Our target was an Rrf2 family transcriptional regulator from Anaerostipes: MLISRETDYALRILRALSDGEKRSIEEICSLEATPKQFAYRIIKKLEKAGWIIIMRGAEGGCRLTADLHDVSLYDLIHGLGSDFCINACFQEGYECTRASVCEDPCHIKKGLIRVQESLEKELKDVNLHSLIFGTQD

Our starting binder was an antibody Fv: VH: EVQLVQSGAEVKKPGSSVKVSCKASGGTFSESVISWVRQAPGQGLEWMGGIIPLSGIANYAQKFQGRVTITADESTSTAYMELSSLRSEDTAVYYCARAKKLFSGFDSWGQGTLVTVSS VL: NFMLTQPHSVSESPGKTVTISCTRSSGNIGSKSVYWYQQRPGSAPTTVIYRNDKRPSGVPDRFSGSIDSSSNSASLTISGLKTEDEADYYCQSAADGGPGDVFGGGTKLTVL

Predicted complex (target, then binder):
Amino acid sequence: MLISRETDYALRILRALSDGEKRSIEEICSLEATPKQFAYRIIKKLEKAGWIIIMRGAEGGCRLTADLHDVSLYDLIHGLGSDFCINACFQEGYECTRASVCEDPCHIKKGLIRVQESLEKELKDVNLHSLIFGTQD
Amino acid sequence: EVQLVQSGAEVKKPGSSVKVSCKASGGTFSESVISWVRQAPGQGLEWMGGIIPLSGIANYAQKFQGRVTITADESTSTAYMELSSLRSEDTAVYYCARAKKLFSGFDSWGQGTLVTVSS
Amino acid sequence: NFMLTQPHSVSESPGKTVTISCTRSSGNIGSKSVYWYQQRPGSAPTTVIYRNDKRPSGVPDRFSGSIDSSSNSASLTISGLKTEDEADYYCQSAADGGPGDVFGGGTKLTVL
């Protein structure tokens, strides 16, 4: 799938935190019907990227620290540690198994670059606040 | 309203390091983002990196990766930027700036710290 | 990442209106909020517009911001120009794909 389950649940977690309130993982999972172990992994990725803070202890919980008005779906995919690539040729660190027998540069990669760039442009144009609330604000 | 007060001007030799402090008062520190932005003489603004003090998560511009270290001390509400292996082109005014959230623009700026790198 | 392009300088007479543009090189200008900073000579920047068109407390209402999707640009408009408005002005948006900030190259405003 082009939009992963990880990205979909990350959007739901961000929605649960979007009012700025501190919420426990239990509260987030209840609000968004998200499996707890899956939510925890995504929350850790979001914390590592700086999108949320996790406060430990009896007064613990999660709070949104990213401004959803200033981030796109493209930013979220990359914040989760993923690359949006239409095929393996565009992934960082890819080594083509046909490199010794192909033209340099590869004509297939060259022909697909416009598609890759168009999809990235569309993802960059999807504002997360608008996506979550269905508004331009 | 957050106020940011930076340490004083420094003169450094090439190859040395500089550590600039930025003390926050009058607002929240730990959950905000403290960024460092520099301005070479006659030039524009250039983002270097930033930190969320509560989590200790710091991010750096690729250009400075490996030379800059940004830290924060919640107990003193002070952020620090250390730039190593100084060159003459690092002569600039270094600003700290605060955003309420990650990815927001800045709502407060420090007064700036001039760092001069000369032999 | 994208670039934000500003005119190098603009000038106008006291009491008149000036508009400073900020054009985004790739992607939609509206996908990220635009901020505007004023920097007087020898001084630190101060924020005059946040989230495209909003003014911080203490910024006069003669400062306004706008977005134009058709030209892929933001604008800072200063009406009723005063001599104290003479400064450098920078636009800024968050970078794509990670933490970071993209600044425009700056515009020197001269009030003649």
């Amino acid at each position: 799938m082009l939009i992963s389950r990880e990205t979909d649940y990350a959007l739901r977690i961000l929605r649960a935190l979007s009012d700025g309130e501190k919420r426990s993982i239990e509260e987030i999972c209840s609000l968004e019907a998200t499996p707890k172990q899956f939510a925890y992994r995504i929350i850790k990725k979001l914390e590592k990227a700086g999108w949320i803070i996790i406060m430990r202890g009896a007064e613990g919980g999660c709070r949104l620290t990213a401004d959803l008005h200033d981030v796109s779906l493209y930013d979220l995919i990359h914040g989760l540690g993923s690359d949006f690539c239409i095929n393996a040729c565009f992934q960082e660190g890819y080594e083509c198994t046909r490199a010794s027998v192909c033209e340099d540069p590869c004509h297939i990669k060259k022909g697909l670059i416009r598609v890759q760039e168009s999809l990235e442009k569309e993802l960059k144009d999807v504002n997360l606040h608008s996506l979550i609330f269905g508004t331009q604000d | 309203e957050v106020q940011l007060v930076q340490s004083g001007a420094e003169v450094k030799k090439p190859g040395s390091s500089v550590k600039v402090s930025c003390k926050a008062s009058g607002g929240t520190f730990s959950e905000s983002v403290i960024s460092w932005v520099r301005q070479a003489p006659g030039q524009g603004l250039e983002w270097m990196g930033g930190i969320i003090p509560l989590s200790g998560i710091a991010n750096y511009a690729q250009k400075f990766q490996g030379r800059v270290t940004i830290t924060a001390d919640e107990s003193t509400s002070t952020a620090y930027m250390e730039l190593s292996s100084l060159r003459s082109e690092d002569t600039a005014v270094y600003y700290c700036a605060r955003a309420k959230k990650l990815f927001s623009g800045f709502d407060s700026w420090g007064q700036g710290t001039l760092v001069t790198v000369s032999s | 990442n994208f670039m934000l392009t500003q005119p190098h300088s603009v000038s106008e007479s006291p009491g008149k209106t000036v508009t400073i543009s900020c054009t985004r090189s790739s992607g939609n200008i509206g996908s990220k909020s635009v901020y505007w900073y004023q920097q007087r000579p020898g001084s630190a920047p101060t924020t005059v517009i946040y989230r495209n068109d909003k003014r911080p407390s203490g910024v006069p209402d003669r400062f306004s911001g706008s977005i134009d999707s058709s030209s892929n640009s933001a604008s800072l408009t200063i009406s009723g120009l005063k001599t104290e408005d003479e400064a450098d002005y920078y636009c800024q948006s968050a970078a794509d794909g990670g933490p970071g900030d993209v600044f425009g190259g700056g515009t020197k405003l001269t009030v003649l």

Numbering runs sequentially along each chain, with no antibody scheme. On the target, the site ran from a patch around Gly50, Trp51 and Ile53, across the Thr65 loop and the acidic Asp67, Asp70 and Asp75, to a helix bearing Lys121, Lys124 and Asp125. The heavy chain covered the patch and loop, while the light chain faced the acidic stretch and helix. Everything said here about structure and binding comes from computed predictions, with nothing measured. Each design was built on the best so far, which we'll call the template.

The first design swapped heavy-chain Ile57 to Gln, in CDR-H2, and the change was predicted to hurt binding badly. The isoleucine had rested against target Lys48; with glutamine, the antibody could not be placed reliably. A polar amide may be a poor substitute for that nonpolar contact.

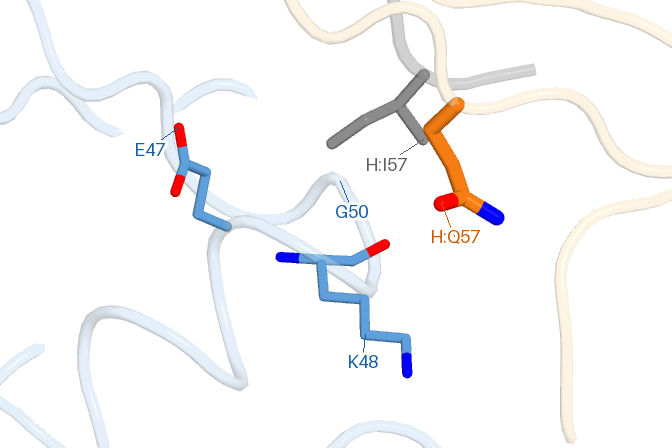
Heavy-chain Ile57 to Gln beside target Glu47, Lys48 and Gly50, with the old side chain gray, the new one orange and target residues blue. These views use one predicted model apiece and draw its polar contacts as dashes; the text goes by what most predictions agree on, which may be fewer bonds.

Next came heavy-chain Val33 to Ile, in CDR-H1. According to the prediction, this variant bound better than the template. Neither residue touched the target steadily, so the extra carbon probably acted by adjusting neighboring loops. Heavy-chain Leu102 and Phe103 gained packing against target Trp51 and Asp75, respectively, and light-chain Asn28 gained a hydrogen bond to target Lys121. CDR-H3 gave up hydrogen bonds to target Asp67 and some contact with Ala66. This design became the template.

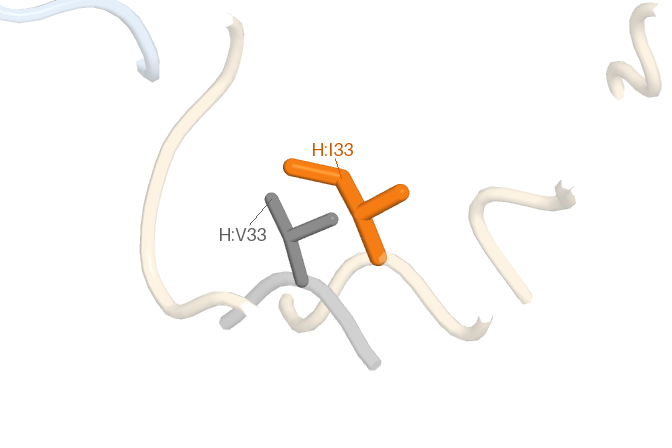
Heavy-chain Val33 to Ile, with no target residue close enough to draw.

After light-chain Ala95 to Leu, in CDR-L3, the predicted affinity was lower. Both residues only grazed target Asp75, so the contacts don't explain the loss.

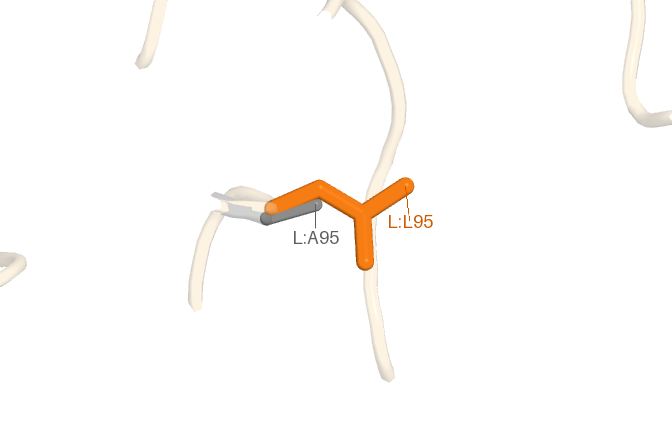
Light-chain Ala95 to Leu, with no target residue within drawing range.

Then we had heavy-chain Ile57 to Trp with light-chain Asp96 to Asn. If tested, this pair would be expected to come out far behind the template. Tryptophan traded packing against target Glu47 and Lys48 for contact with Ala49 and Gly50 and a hydrogen bond to the Lys48 backbone. In CDR-L3, asparagine removed a like charge near target Asp75 but lost the aspartate's packing against target Tyr74 and Lys124. Either swap could have been responsible.

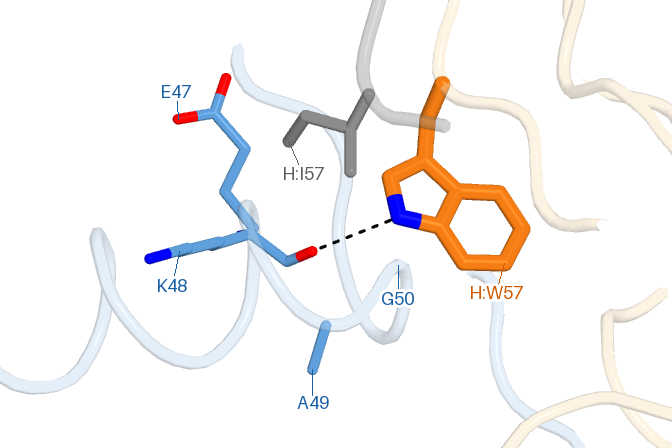
Heavy-chain Ile57 to Trp beside target Glu47, Lys48, Ala49 and Gly50.

Swapping heavy-chain Glu31 to Phe together with heavy-chain Lys101 to Ser was computed to hurt binding severely. The CDR-H1 glutamate had lain against target Ile53 and formed a salt bridge with Arg63, while the CDR-H3 lysine had lined target Thr65 through Asp67. No dependable complex emerged, perhaps because both swaps removed charges complementary to the target.

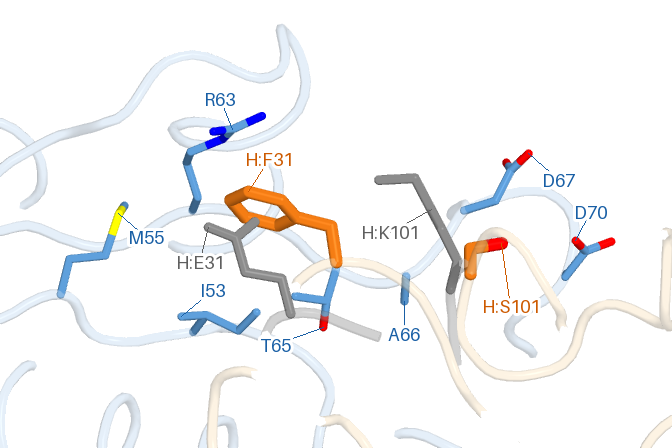
Heavy-chain Glu31 to Phe and Lys101 to Ser, with target Ile53, Arg63 and Thr65 through Asp67.

Another design combined light-chain Asp96 to Leu and Gly97 to Met. By the prediction, it bound far worse than the template. The aspartate had leaned on target Tyr74 and Lys124, and the glycine backbone had hydrogen-bonded to target Asp75. The variant's position was uncertain, but bulky hydrophobic residues might disturb the loop shape behind those contacts.

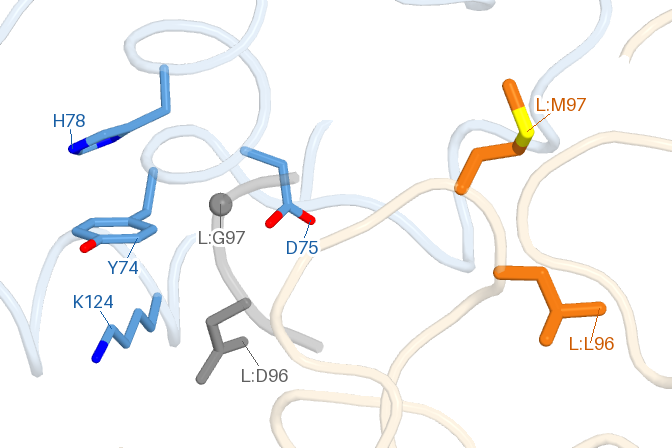
Light-chain Asp96 to Leu and Gly97 to Met, laid onto the template's pose near target Tyr74, Asp75, His78 and Lys124.

After light-chain Asn28 to Tyr, in CDR-L1, the modelled affinity was much lower. The asparagine had hydrogen-bonded to target Lys121 and Asp125. The variant found no convincing placement, possibly because the ring was too large to sit against that helix.

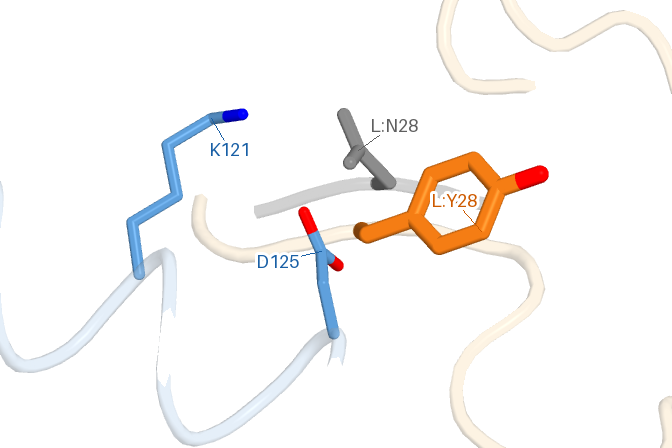
Light-chain Asn28 to Tyr, laid onto the template's pose near target Lys121 and Asp125.

The next design paired heavy-chain Leu102 to Ala with light-chain Gly27 to Leu. In a test, it would be expected to finish ahead of the template. In CDR-H3, alanine kept the backbone hydrogen bond to target Thr65 and nestled against Thr65 and Ala66. It gave up the leucine's contacts with target Gly50 and Trp51, while heavy-chain Phe103 picked up target Gly50 and Ala66, and heavy-chain Lys101 loosened its hold. In CDR-L1, the new leucine reached target Lys121, plausibly along that lysine's hydrocarbon stem. Neither swap was tried alone, so we can't divide the credit. Both joined the template.

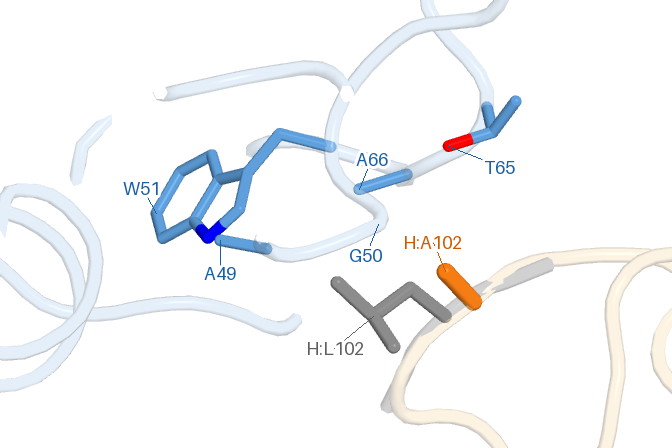
Heavy-chain Leu102 to Ala among target Gly50, Trp51, Thr65 and Ala66.

Changing heavy-chain Lys101 to Phe along with light-chain Asn28 to Ser was predicted to hurt binding greatly. Both old residues had only brushed the target. Now the phenylalanine lay along target Thr65, Ala66 and Asp67, and the serine hydrogen-bonded to target Asp125. But heavy-chain Ala102 lost its packing on the target loop, and heavy-chain Glu31 its packing on target Ile53. The new contacts may have displaced more useful ones.

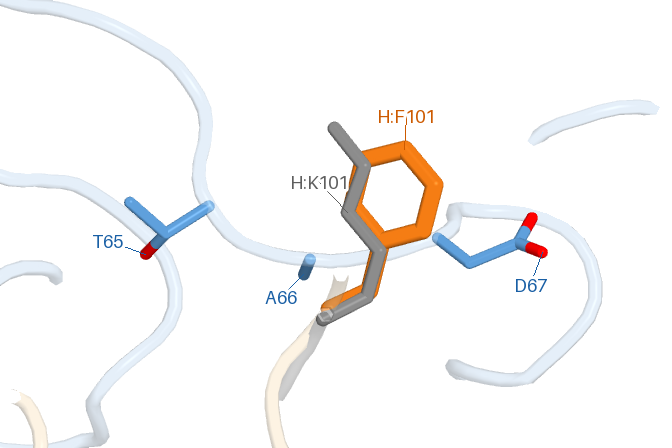
Heavy-chain Lys101 to Phe beside target Thr65, Ala66 and Asp67.

Light-chain Asn28 to Ser then appeared alone. According to the prediction, it bound about as well as the template, which stayed unchanged. Either small polar residue just skimmed target Lys121, Lys124 and Asp125. That pointed to the phenylalanine as the previous design's likely problem.

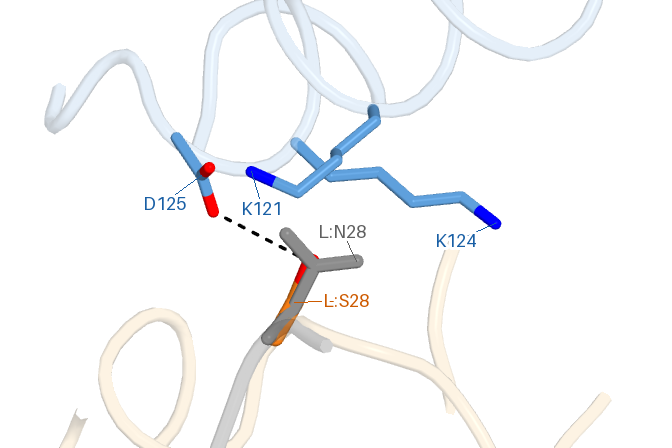
Light-chain Asn28 to Ser near target Lys121, Lys124 and Asp125.

After heavy-chain Lys101 to Phe with light-chain Ala94 to Ser, the computed affinity was far lower. The light-chain position, in CDR-L3, had no lasting target contact before or after. The ring again settled on the target loop, and heavy-chain Ala102 again lost its packing there.

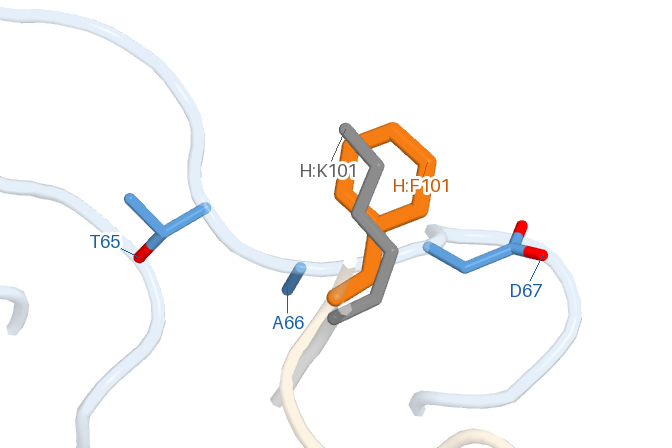
Heavy-chain Lys101 to Phe with target Thr65, Ala66 and Asp67.

If light-chain Asn28 to Ser and Ala94 to Ser were tested together, they would be expected to trail the template. The first serine merely grazed target Asp125, and the second made no steady contact. Since the first swap was neutral alone, the second, or the combination, probably carried the cost, though the contacts don't show why.

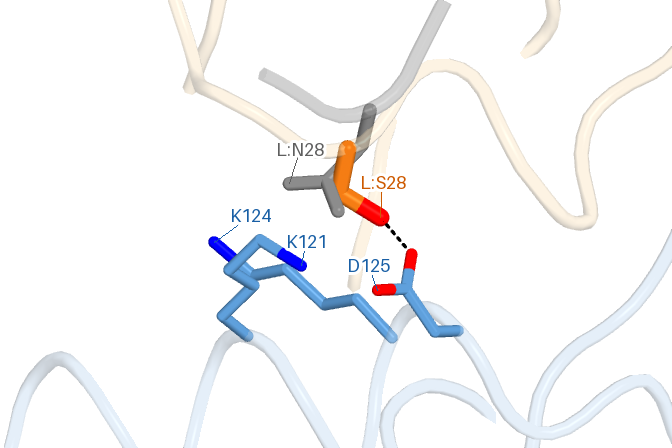
Light-chain Asn28 to Ser alongside target Lys121, Lys124 and Asp125.

Heavy-chain Lys101 to Phe with light-chain Ala95 to Ser was modelled as hurting binding sharply. Serine, like alanine, scarcely reached target Asp75. As the ring took up the target loop, heavy-chain Ala102 lost packing against target Thr65, and heavy-chain Phe103 against target Gly50.

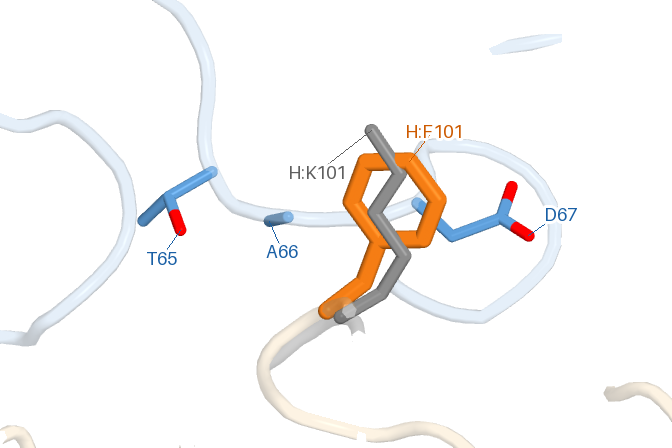
Heavy-chain Lys101 to Phe near target Thr65 through Asp67.

Then came heavy-chain Ala99 to Asn, in CDR-H3. The prediction had it binding far worse than the template. Neither residue held a target contact, which leaves the result unexplained, although a larger polar side chain might distort the loop from within.

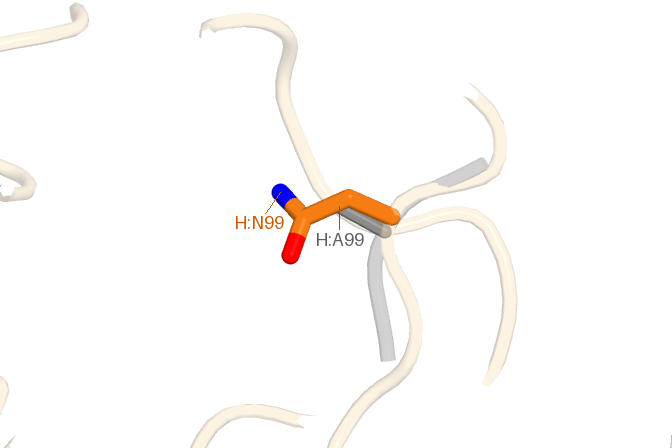
Heavy-chain Ala99 to Asn, with no target residue near enough to show.

After heavy-chain Lys101 to Phe with light-chain Gly98 to Ser, the expected affinity was much lower. The CDR-L3 position made no steady target contact either way. Once more the ring covered target Thr65 through Asp67, and heavy-chain Ala102 lost its packing. This phenylalanine was never tried alone, but the repetition suggests that it crowded its neighbor, or that a positive charge near target Asp67 mattered.

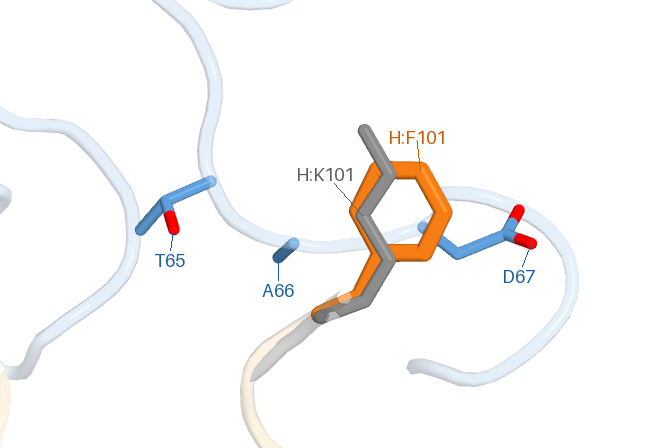
Heavy-chain Lys101 to Phe next to target Thr65, Ala66 and Asp67.

So the best design carried heavy-chain Val33 to Ile, heavy-chain Leu102 to Ala and light-chain Gly27 to Leu. It was predicted to bind far better than the start, with moderate confidence in its interface. Here is its sequence: VH: EVQLVQSGAEVKKPGSSVKVSCKASGGTFSESIISWVRQAPGQGLEWMGGIIPLSGIANYAQKFQGRVTITADESTSTAYMELSSLRSEDTAVYYCARAKKAFSGFDSWGQGTLVTVSS VL: NFMLTQPHSVSESPGKTVTISCTRSSLNIGSKSVYWYQQRPGSAPTTVIYRNDKRPSGVPDRFSGSIDSSSNSASLTISGLKTEDEADYYCQSAADGGPGDVFGGGTKLTVL

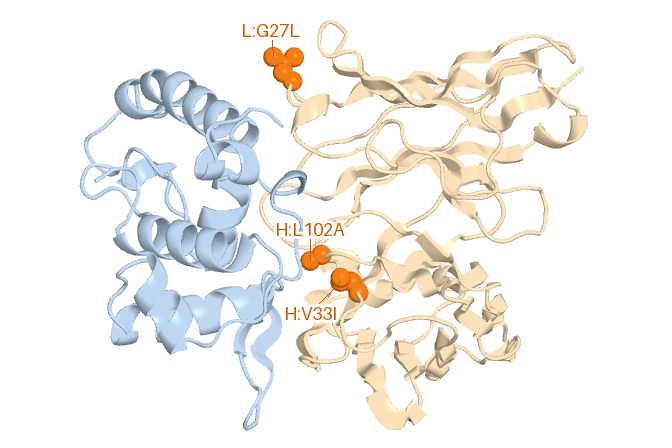
The whole final complex, with the target pale blue, the binder pale orange and side chains that differ from the start as orange spheres.

What does this target want? At the center, the predictions favored an aromatic heavy-chain Phe103 against target Gly50, Trp51, Ala66 and Val71, beside a small heavy-chain Ala102 whose backbone bonded to target Thr65. They favored aliphatic residues around it: heavy-chain Ile52, Leu54 and Ile57 on the target surface from Glu47 to Ile53, heavy-chain Ile33 behind the interface, and possibly light-chain Leu27 against target Lys121.

The favored design also matched charges: heavy-chain Glu31 with target Arg63, light-chain Lys32 with target Asp75, and light-chain Arg51 with target Asp67 and Asp70. Heavy-chain Ser104 and light-chain Ser33 hydrogen-bonded to target Asp70, and the light-chain Gly97 backbone to target Asp75.

The predictions argued against glutamine at heavy-chain 57 and against enlarging heavy-chain Ala99, light-chain Ala95 or light-chain Asn28. On the evidence of paired swaps only, they also favored leaving light-chain Asp96 and Gly97 alone and keeping phenylalanine out of heavy-chain position 101.